# Minibinder design against a bacterial SRPBCC family protein

The target is an SRPBCC family protein from bacteria.

Target sequence: MIEVSVSVNIARPAEEVWSILGGFDFLPRWVGAIASSRLEDGGRLRRLETVDGEIVVERLLEFSESERQYSYALLESPFPVSEYVGQVAVHDEGAGKSRAVWSSRFRCQGVDALDIAADFEGFYHAGLERLKALVEGQ

Starting binder: SLEKRITRYKILMTNFKRTADEFEAEIARRAAASGKPSGEEIEELKARLAVLEERIAELEEKYDEAKRAQ

Modelled complex:
């Protein structure tokens, strides 16, 4: 089981960051690779289309407004992983500051496991840095 | 597969490039704003932009290697 976790510090209150990060349908707002999101199955699925035309389908697992976190499963993607569970969270750091975290666990078979872990780390890093820039620039 | 790897690299490059675009836009906004932020804040953004640009260059090399292997 491979684990990946990336975080950034954001000079804004946790509730401001969560108002964007915490929307299950809001990925296109802050993740540059995602062109659109459509909720399906009563809001339990998000169907994502990448800027390059690829389809990603994810299922919401757990959502906690009070903990400012949610988790999701990856059902369809161009990434060769199984048993994938991702999570986003925002932690209050006090003094108008917060820390956003994007993490996952998954299986990856074959010799490419380290490359796949690095790919997810890069995806999360780019996304969180963009979120930070967007929120701090308001 | 090699084709799937190329697809992943494109997605990752797009993600970093659009993040870098946001940083460039933010730097420009701060440089133009009345009540200017300290030069330290702009230099911080430029340093983080440089990291993003390095990540893009690394992915472009991986993409080029994968394309040559096709």
């Amino acid at each position: 089981m491979i684990e990946v976790s990336v975080s950034v510090n954001i000079a804004r209150p946790a509730e401001e960051v969560w108002s964007i990060l915490g929307g299950f349908d809001f990925l296109p707002r802050w993740v540059g690779a995602i062109a659109s999101s459509r909720l399906e199955d009563g809001g339990r699925l998000r169907r994502l289309e990448t800027v390059d035309g690829e389809i990603v389908v994810e299922r919401l697992l757990e959502f906690s407004e009070s903990e400012r976190q949610y988790s999701y499963a990856l059902l369809e993607s161009p990434f060769p992983v199984s048993e994938y569970v991702g999570q986003v969270a925002v932690h209050d750091e006090g003094a108008g500051k917060s820390r956003a975290v994007w993490s996952s666990r998954f299986r990856c078979q074959g010799v490419d496991a380290l490359d796949i872990a690095a790919d997810f780390e890069g995806f999360y890093h780019a996304g969180l840095e963009r979120l930070k820039a967007l929120v701090e620039g308001q | 597969s090699l084709e799937k790897r190329i697809t992943r690299y494109k997605i990752l490059m797009t993600n970093f490039k659009r993040t870098a675009d946001e940083f460039e836009a933010e730097i420009a906004r701060r440089a133009a704003a009345s009540g200017k932020p300290s030069g330290e804040e702009i230099e911080e953004l430029k340093a983080r932009l440089a990291v993003l640009e390095e990540r893009i260059a690394e992915l472009e090399e991986k993409y080029d290697e994968a394309k040559r292997a096709q």

Every structure and effect described here is computed from a predicted interface, and none is measured.

## Helix 1 against the target's loops and helix

Once R8K/K10I/R18V/F23L is adopted, the binder is predicted to bind much more loosely than the parent sequence, meaning the best design so far, here the starting binder. All four mutations lie in helix 1. K8 keeps the salt bridge to target D119 but gives up arginine's packing on target F79 and P80, while I10 still rests on target D52. V18 loses the hydrogen bond to the target's G32 backbone, and L23 only grazes target A133, where phenylalanine covered both E129 and A133. The binder's T14 also loses its hydrogen bond to target D52. The damage seems spread along the helix, and no single mutation can be blamed.

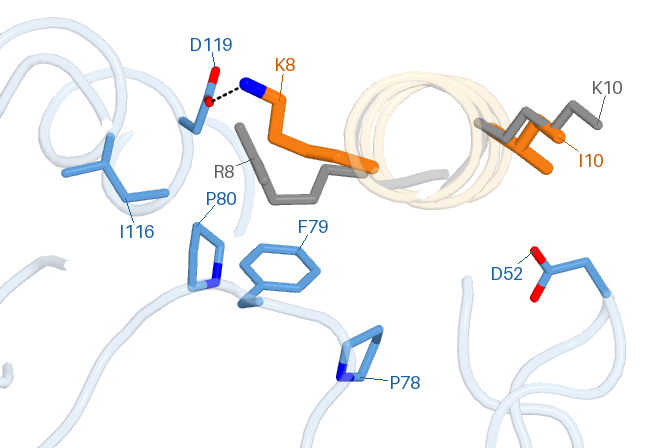
R8K and K10I near target D52, F79, P80 and D119, with old side chains gray, new ones orange and target residues blue. These views use one predicted model apiece and draw its polar contacts as dashes; a bond that most other predictions lack is treated as absent in the text.

R8K/N15I/E22S/E26F yields a binder expected to grip far less firmly than the parent sequence. The mutant has no reliable pose, so only the old contacts offer clues. In the middle of helix 1, N15 hydrogen-bonds to the target backbone at G32, A33 and F123, which an isoleucine side chain cannot do. Serine is also probably too short to replace E22 against target R130 and L134. E26 has little contact to lose.

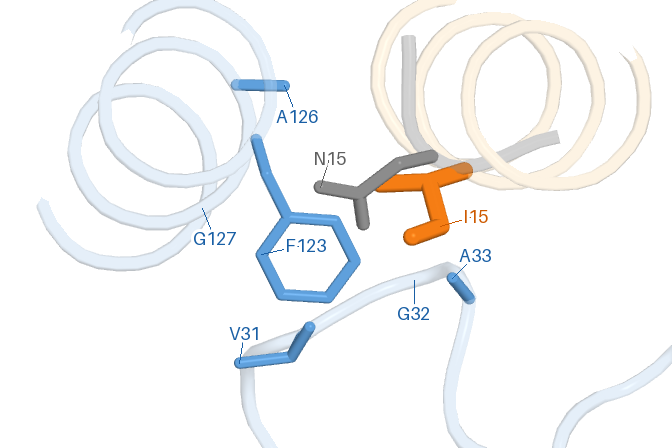
N15I laid onto the parent's pose, near target G32, A33, F123 and A126.

Introducing R5L/L12E/N15T/F16L sharply lowers predicted binding, and again no pose can be trusted. R5 has no steady contact, but the other residues form the center of helix 1's binding face. L12 lies on target D119 and F123, so a glutamate there would bring negative charge against an acid and an aromatic ring. Threonine may fall short of N15's backbone partners, and leucine removes the ring that F16 lays over target G122 and A126.

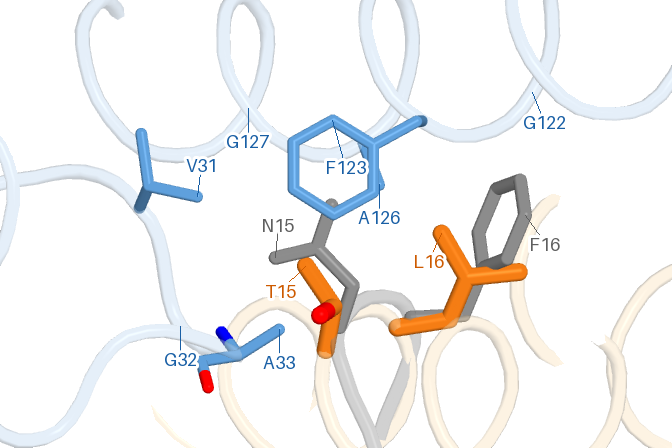
N15T and F16L laid onto the parent's pose, near target G32, A33, G122, F123 and A126.

For R5E/R8K/E22W/E26D, the computed direction of binding is steeply downward, with no dependable pose. Positions 5 and 26 make little or no contact in the parent sequence, which puts more suspicion on the other two. Lysine lacks the flat guanidinium group that may help R8 lie against target F79 and P80, and tryptophan puts a bulky neutral ring where E22 meets target R130.

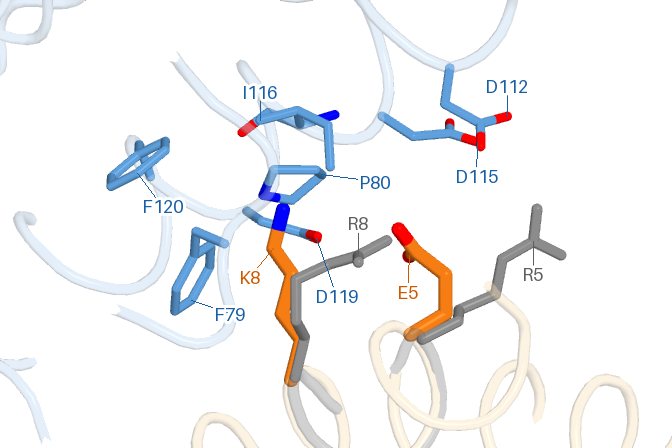
R8K and R5E laid onto the parent's pose, near target F79, P80, D115 and D119.

The short version for I11K/R18N/R30Y/R55E: likely much worse binding. The model cannot place this mutant with any certainty. I11 normally packs among target T50, E54 and F123, where a lysine could pay a price for burying its charge. On helix 2, R55E turns a salt bridge with target E121 into a possible repulsion. Asparagine shortens the side chain that reaches target G32 and V51 from position 18, while R30 only brushes the target.

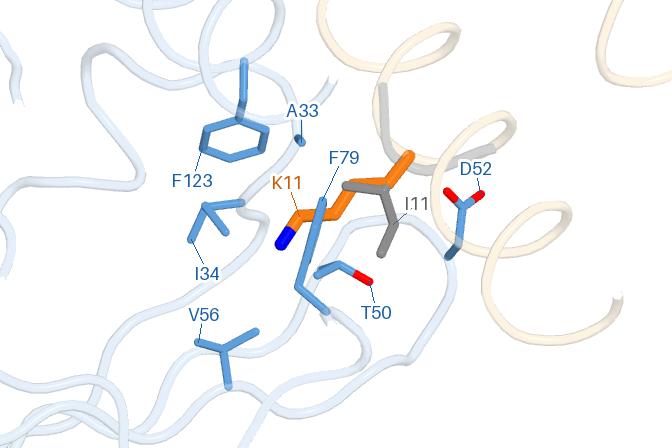
I11K laid onto the parent's pose, near target T50, D52, F79 and F123.

With N15A/F16K in place, the modelled binder holds the target much more loosely. A15 still touches target F123 but makes none of asparagine's backbone hydrogen bonds, and K16 hardly reaches target G122 and A126. Those small residues leave a shallow surface that plausibly suits a ring better than a flexible, charged chain. Despite some new packing from L12 and T14, the binder also loses R8's salt bridge and R18's hydrogen bond. At least one of these two central positions evidently matters a great deal.

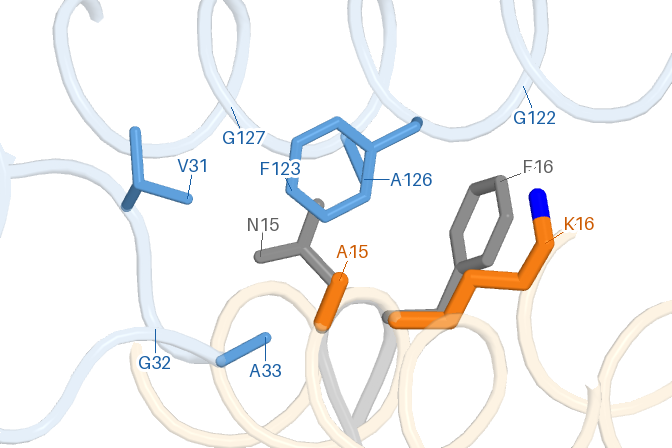
N15A and F16K near target G32, A33, G122, F123 and A126.

## Hydrophobic and charged contacts along the target helix

Y9F/L12V/F23E/R48I gives a far weaker predicted grip than the parent sequence, and its pose is uncertain. Y9 has no steady partner, but valine shortens L12's reach toward target F123. The other mutations converge on target E129: F23E sets an acid beside it, and R48I removes the salt bridge it receives from helix 2. Together they probably leave that charge poorly accommodated.

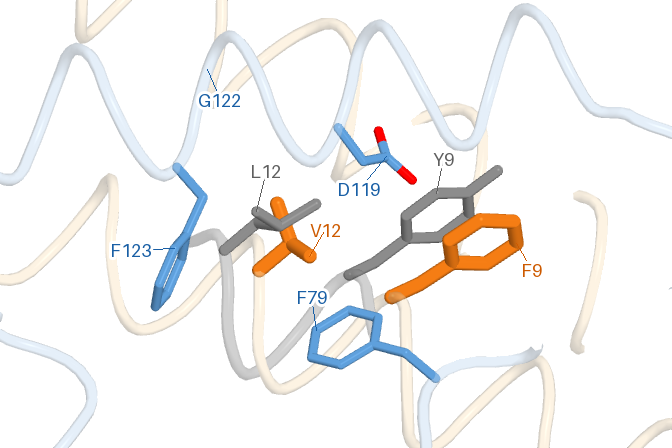
L12V and Y9F near target F79, D119, G122 and F123.

Introducing R8L/N15T/T19R/R48E is predicted to lower binding greatly. L8 packs on target F79, P80 and I116 but cannot pair with D119. T15 keeps only the packing on target F123, with no backbone hydrogen bonds. R19 forms a salt bridge to target E129, at the cost of threonine's hydrogen bond to the A126 backbone, while E48 leaves the interface. The binder's K4 gains packing on the target's P78–P80 loop, but I11 and E22 lose some of theirs. The new contacts apparently cannot replace the old polar anchors.

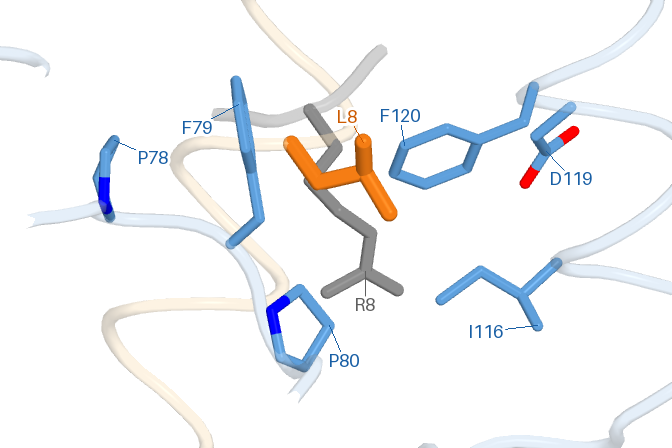
R8L near target F79, P80, I116 and D119.

R8E/L12R/F16R/E22D sends computed binding sharply downward. The binder adopts a different pose, in which R12 forms salt bridges with target D112, D115 and D119, and R16 with D115 and D119. E8 has no steady contact, and D22 merely skims target G32 and A126. The arginines seem to be drawn to this acidic patch, but pairing with it looks like a poor exchange for the hydrophobic packing of L12 and F16.

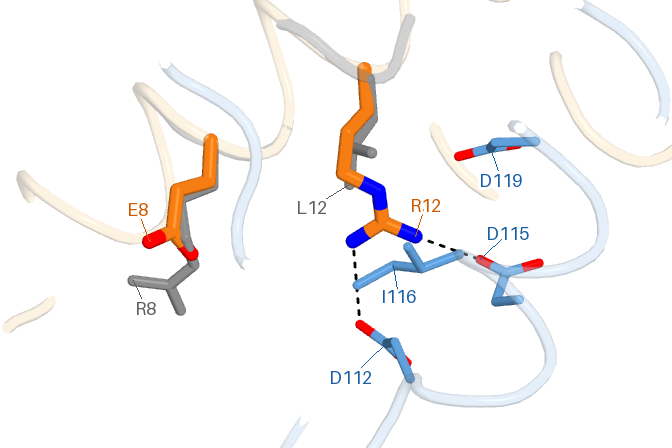
L12R and R8E near target D112, D115, I116 and D119, with the parent laid onto the mutant's pose.

The forecast for I11L/L12F/E22Y/F23N is much worse binding. F12 spreads over target F79, D119, F120 and F123, and L11 keeps target T50 while trading E54 and F123 for F79. Y22 still packs on target R130, but N23 has no steady partner. Meanwhile the binder's N15 and T19 lose their hydrogen bonds to the target backbone at F123 and A126, respectively. The larger residue at 12 may nudge helix 1 out of position, though losing the ring at 23 could also contribute.

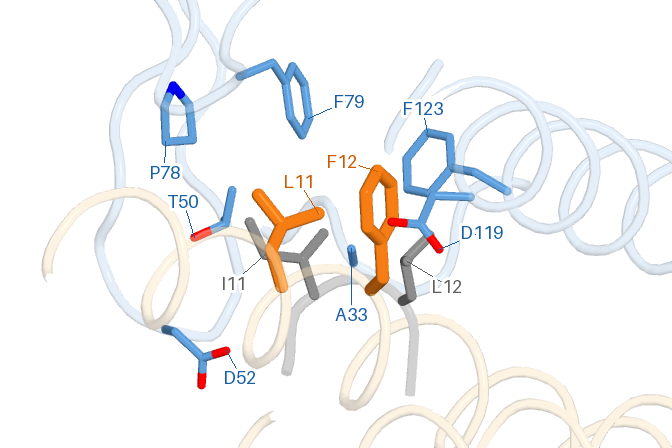
I11L and L12F near target T50, F79, D119 and F123.

## The target's G32–A33 loop and its surroundings

Once T7K/N15M is adopted, the binder is expected to bind about as before, and the parent sequence stays unchanged. K7 adds a salt bridge to target E54, on which threonine only packed, and reaches P78. M15 gives up the backbone hydrogen bonds but packs across target V31, G32, A33, F123 and A126. Elsewhere, the binder's E22 gains a salt bridge to target R130 and T19 loses its hydrogen bond. A long nonpolar side chain may fill this site well enough to offset the lost bonds, although K7 could be masking a cost.

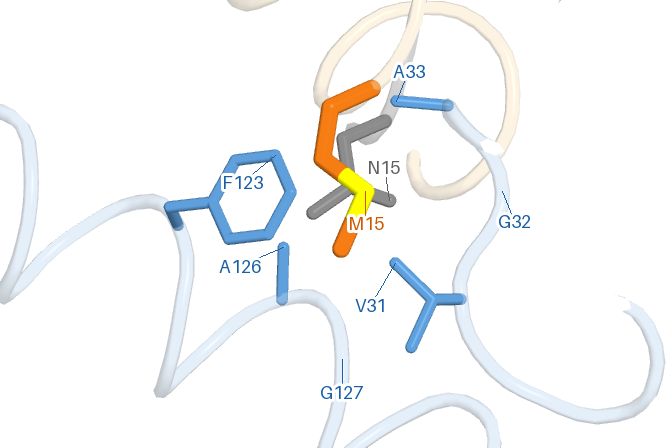
N15M near target V31, G32, A33, F123 and A126.

L12K/R18K yields a binder predicted to grip far less firmly, with no trustworthy pose. Lysine keeps the charge at 18, though perhaps not arginine's fit against target G32 and V51. At 12 it could in principle pair with target D119, but it would also bring a charge onto F123. This fits a need for nonpolar packing at 12, without proving it.

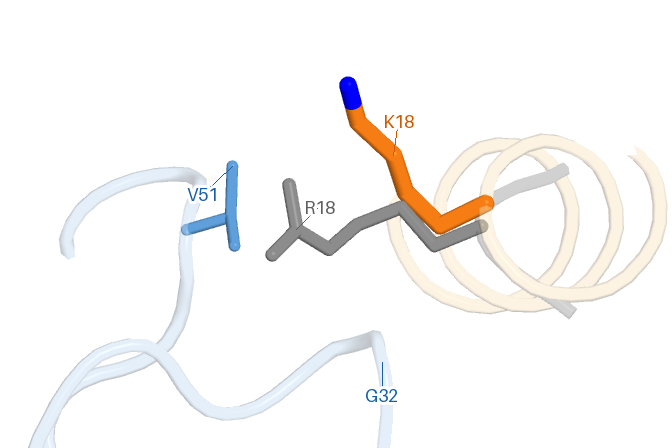
R18K laid onto the parent's pose, near target G32 and V51.

Introducing N15Q/R18V/P37A/R55F raises predicted binding, and this mutant becomes the parent sequence. Q15 keeps the amide chemistry and the hydrogen bonds to the target backbone at G32, A33 and F123. V18 loses its hydrogen bond to target G32 but packs on G32 and R130, removing a positive charge that sat close to R130. On helix 2, F55 packs on target H125, replacing a hydrogen bond to it and a salt bridge to E121. A37 has no steady contact, though alanine generally suits a helix better than proline. The credit belongs to the set: R18V also appears in the much weaker first mutant, so it is no guarantee of improvement.

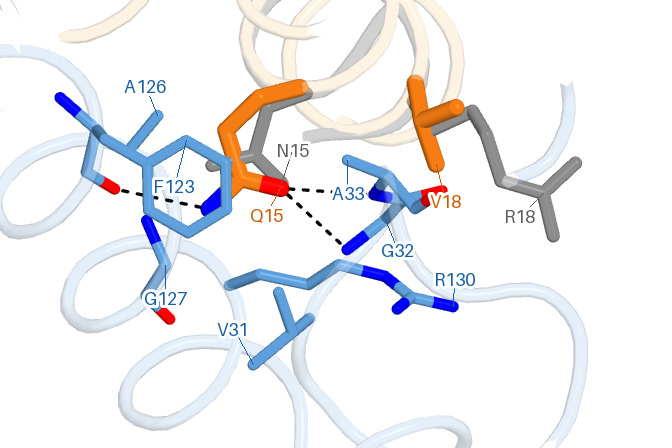
N15Q and R18V near target G32, A33, F123 and R130.

## Positions beside and away from the interface

For M13L/E58T, the computed direction of binding is upward, and both mutations are carried into the parent sequence. Neither position, 13 in helix 1 or 58 in helix 2, touches the target steadily before or after. Elsewhere, the binder's L12 gains packing on target F79 and K62 forms a salt bridge to target D119, while K10 leaves target D52. A small adjustment in how the helices sit is plausible, but the contacts do not establish the cause.

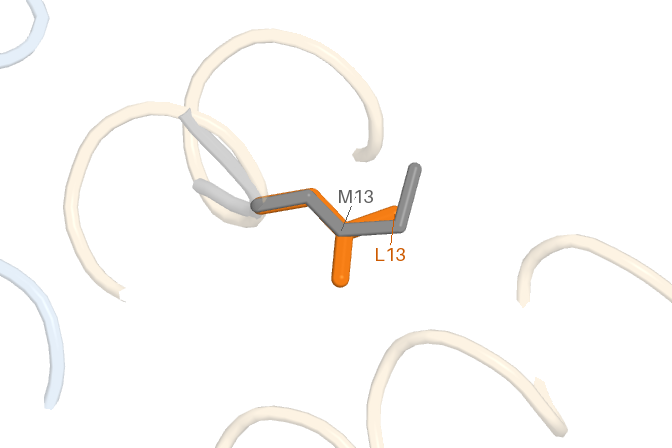
M13L, with no target residue close enough to be drawn.

The short version for A32K/K46E: likely no change, so the parent sequence stands. Position 32 in helix 1 and position 46 in helix 2 have no steady target contact with either the old or new side chains. Their altered charges presumably face solvent.

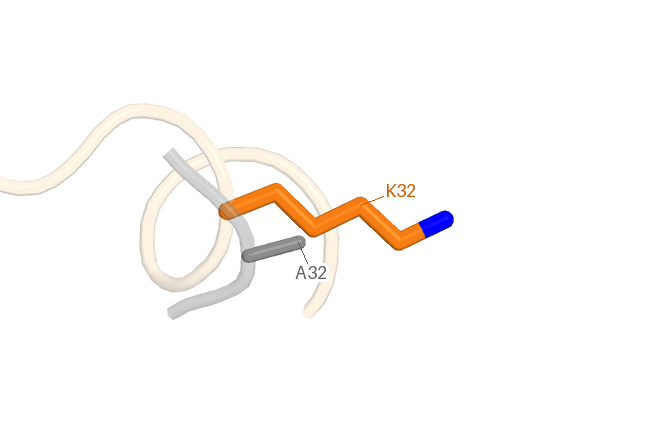
A32K, with no target residue within drawing range.

With R5Q/A32K adopted, the binder is predicted to bind much as before, and the mutations are not kept. Like R5 and A32, neither Q5 nor K32 engages the target. Position 5 therefore seems not to need its positive charge.

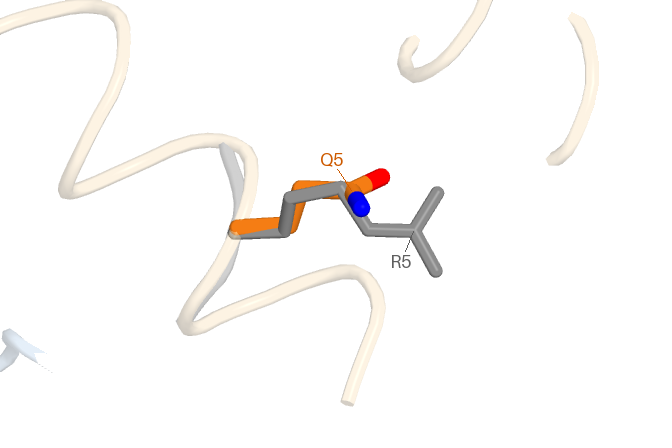
R5Q, with no target residue near enough to appear.

## What the target wants from a binder

The best design is the starting binder with M13L/N15Q/R18V/P37A/R55F/E58T. Its interface is modelled with confidence, and its predicted binding is far better than at the start.

Final binder: SLEKRITRYKILLTQFKVTADEFEAEIARRAAASGKASGEEIEELKARLAVLEEFIATLEEKYDEAKRAQ

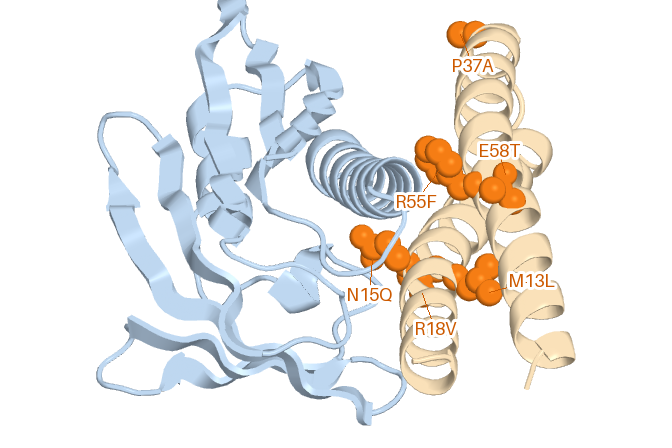
The whole final complex, with the target pale blue, the binder pale orange and side chains that differ from the start as orange spheres.

The predictions favor a binder whose helix 1 has a hydrophobic center held in place by polar anchors. I11 packs on target T50, E54 and F79, L12 on target F79, D119 and F123, and F16 on target G122 and A126. Position 15 is best served by an amide that reaches the target backbone at G32, A33 and F123, with methionine tolerated alongside T7K. T14 and T19 add hydrogen bonds to target D52 and the A126 backbone.

Around this center, the favored residues are arginine at 8, for both packing and a salt bridge to target D119, valine at 18 and glutamate at 22 against target R130, and phenylalanine at 23 against target E129. Helix 2 contributes salt bridges from R48 to target E129 and from K62 to target D119, with F55 lying on target G122 and H125.

The predictions disfavor charges at 11, 12 or 16, small or beta-branched residues at 15, and replacing R8, L12, E22, F23 or R48. All of these occur only in combination with other mutations, so their individual costs remain inferences. Positions 5, 32 and 46 appear tolerant, while the gain from M13L/E58T suggests that residues without direct contact can still shape the fit.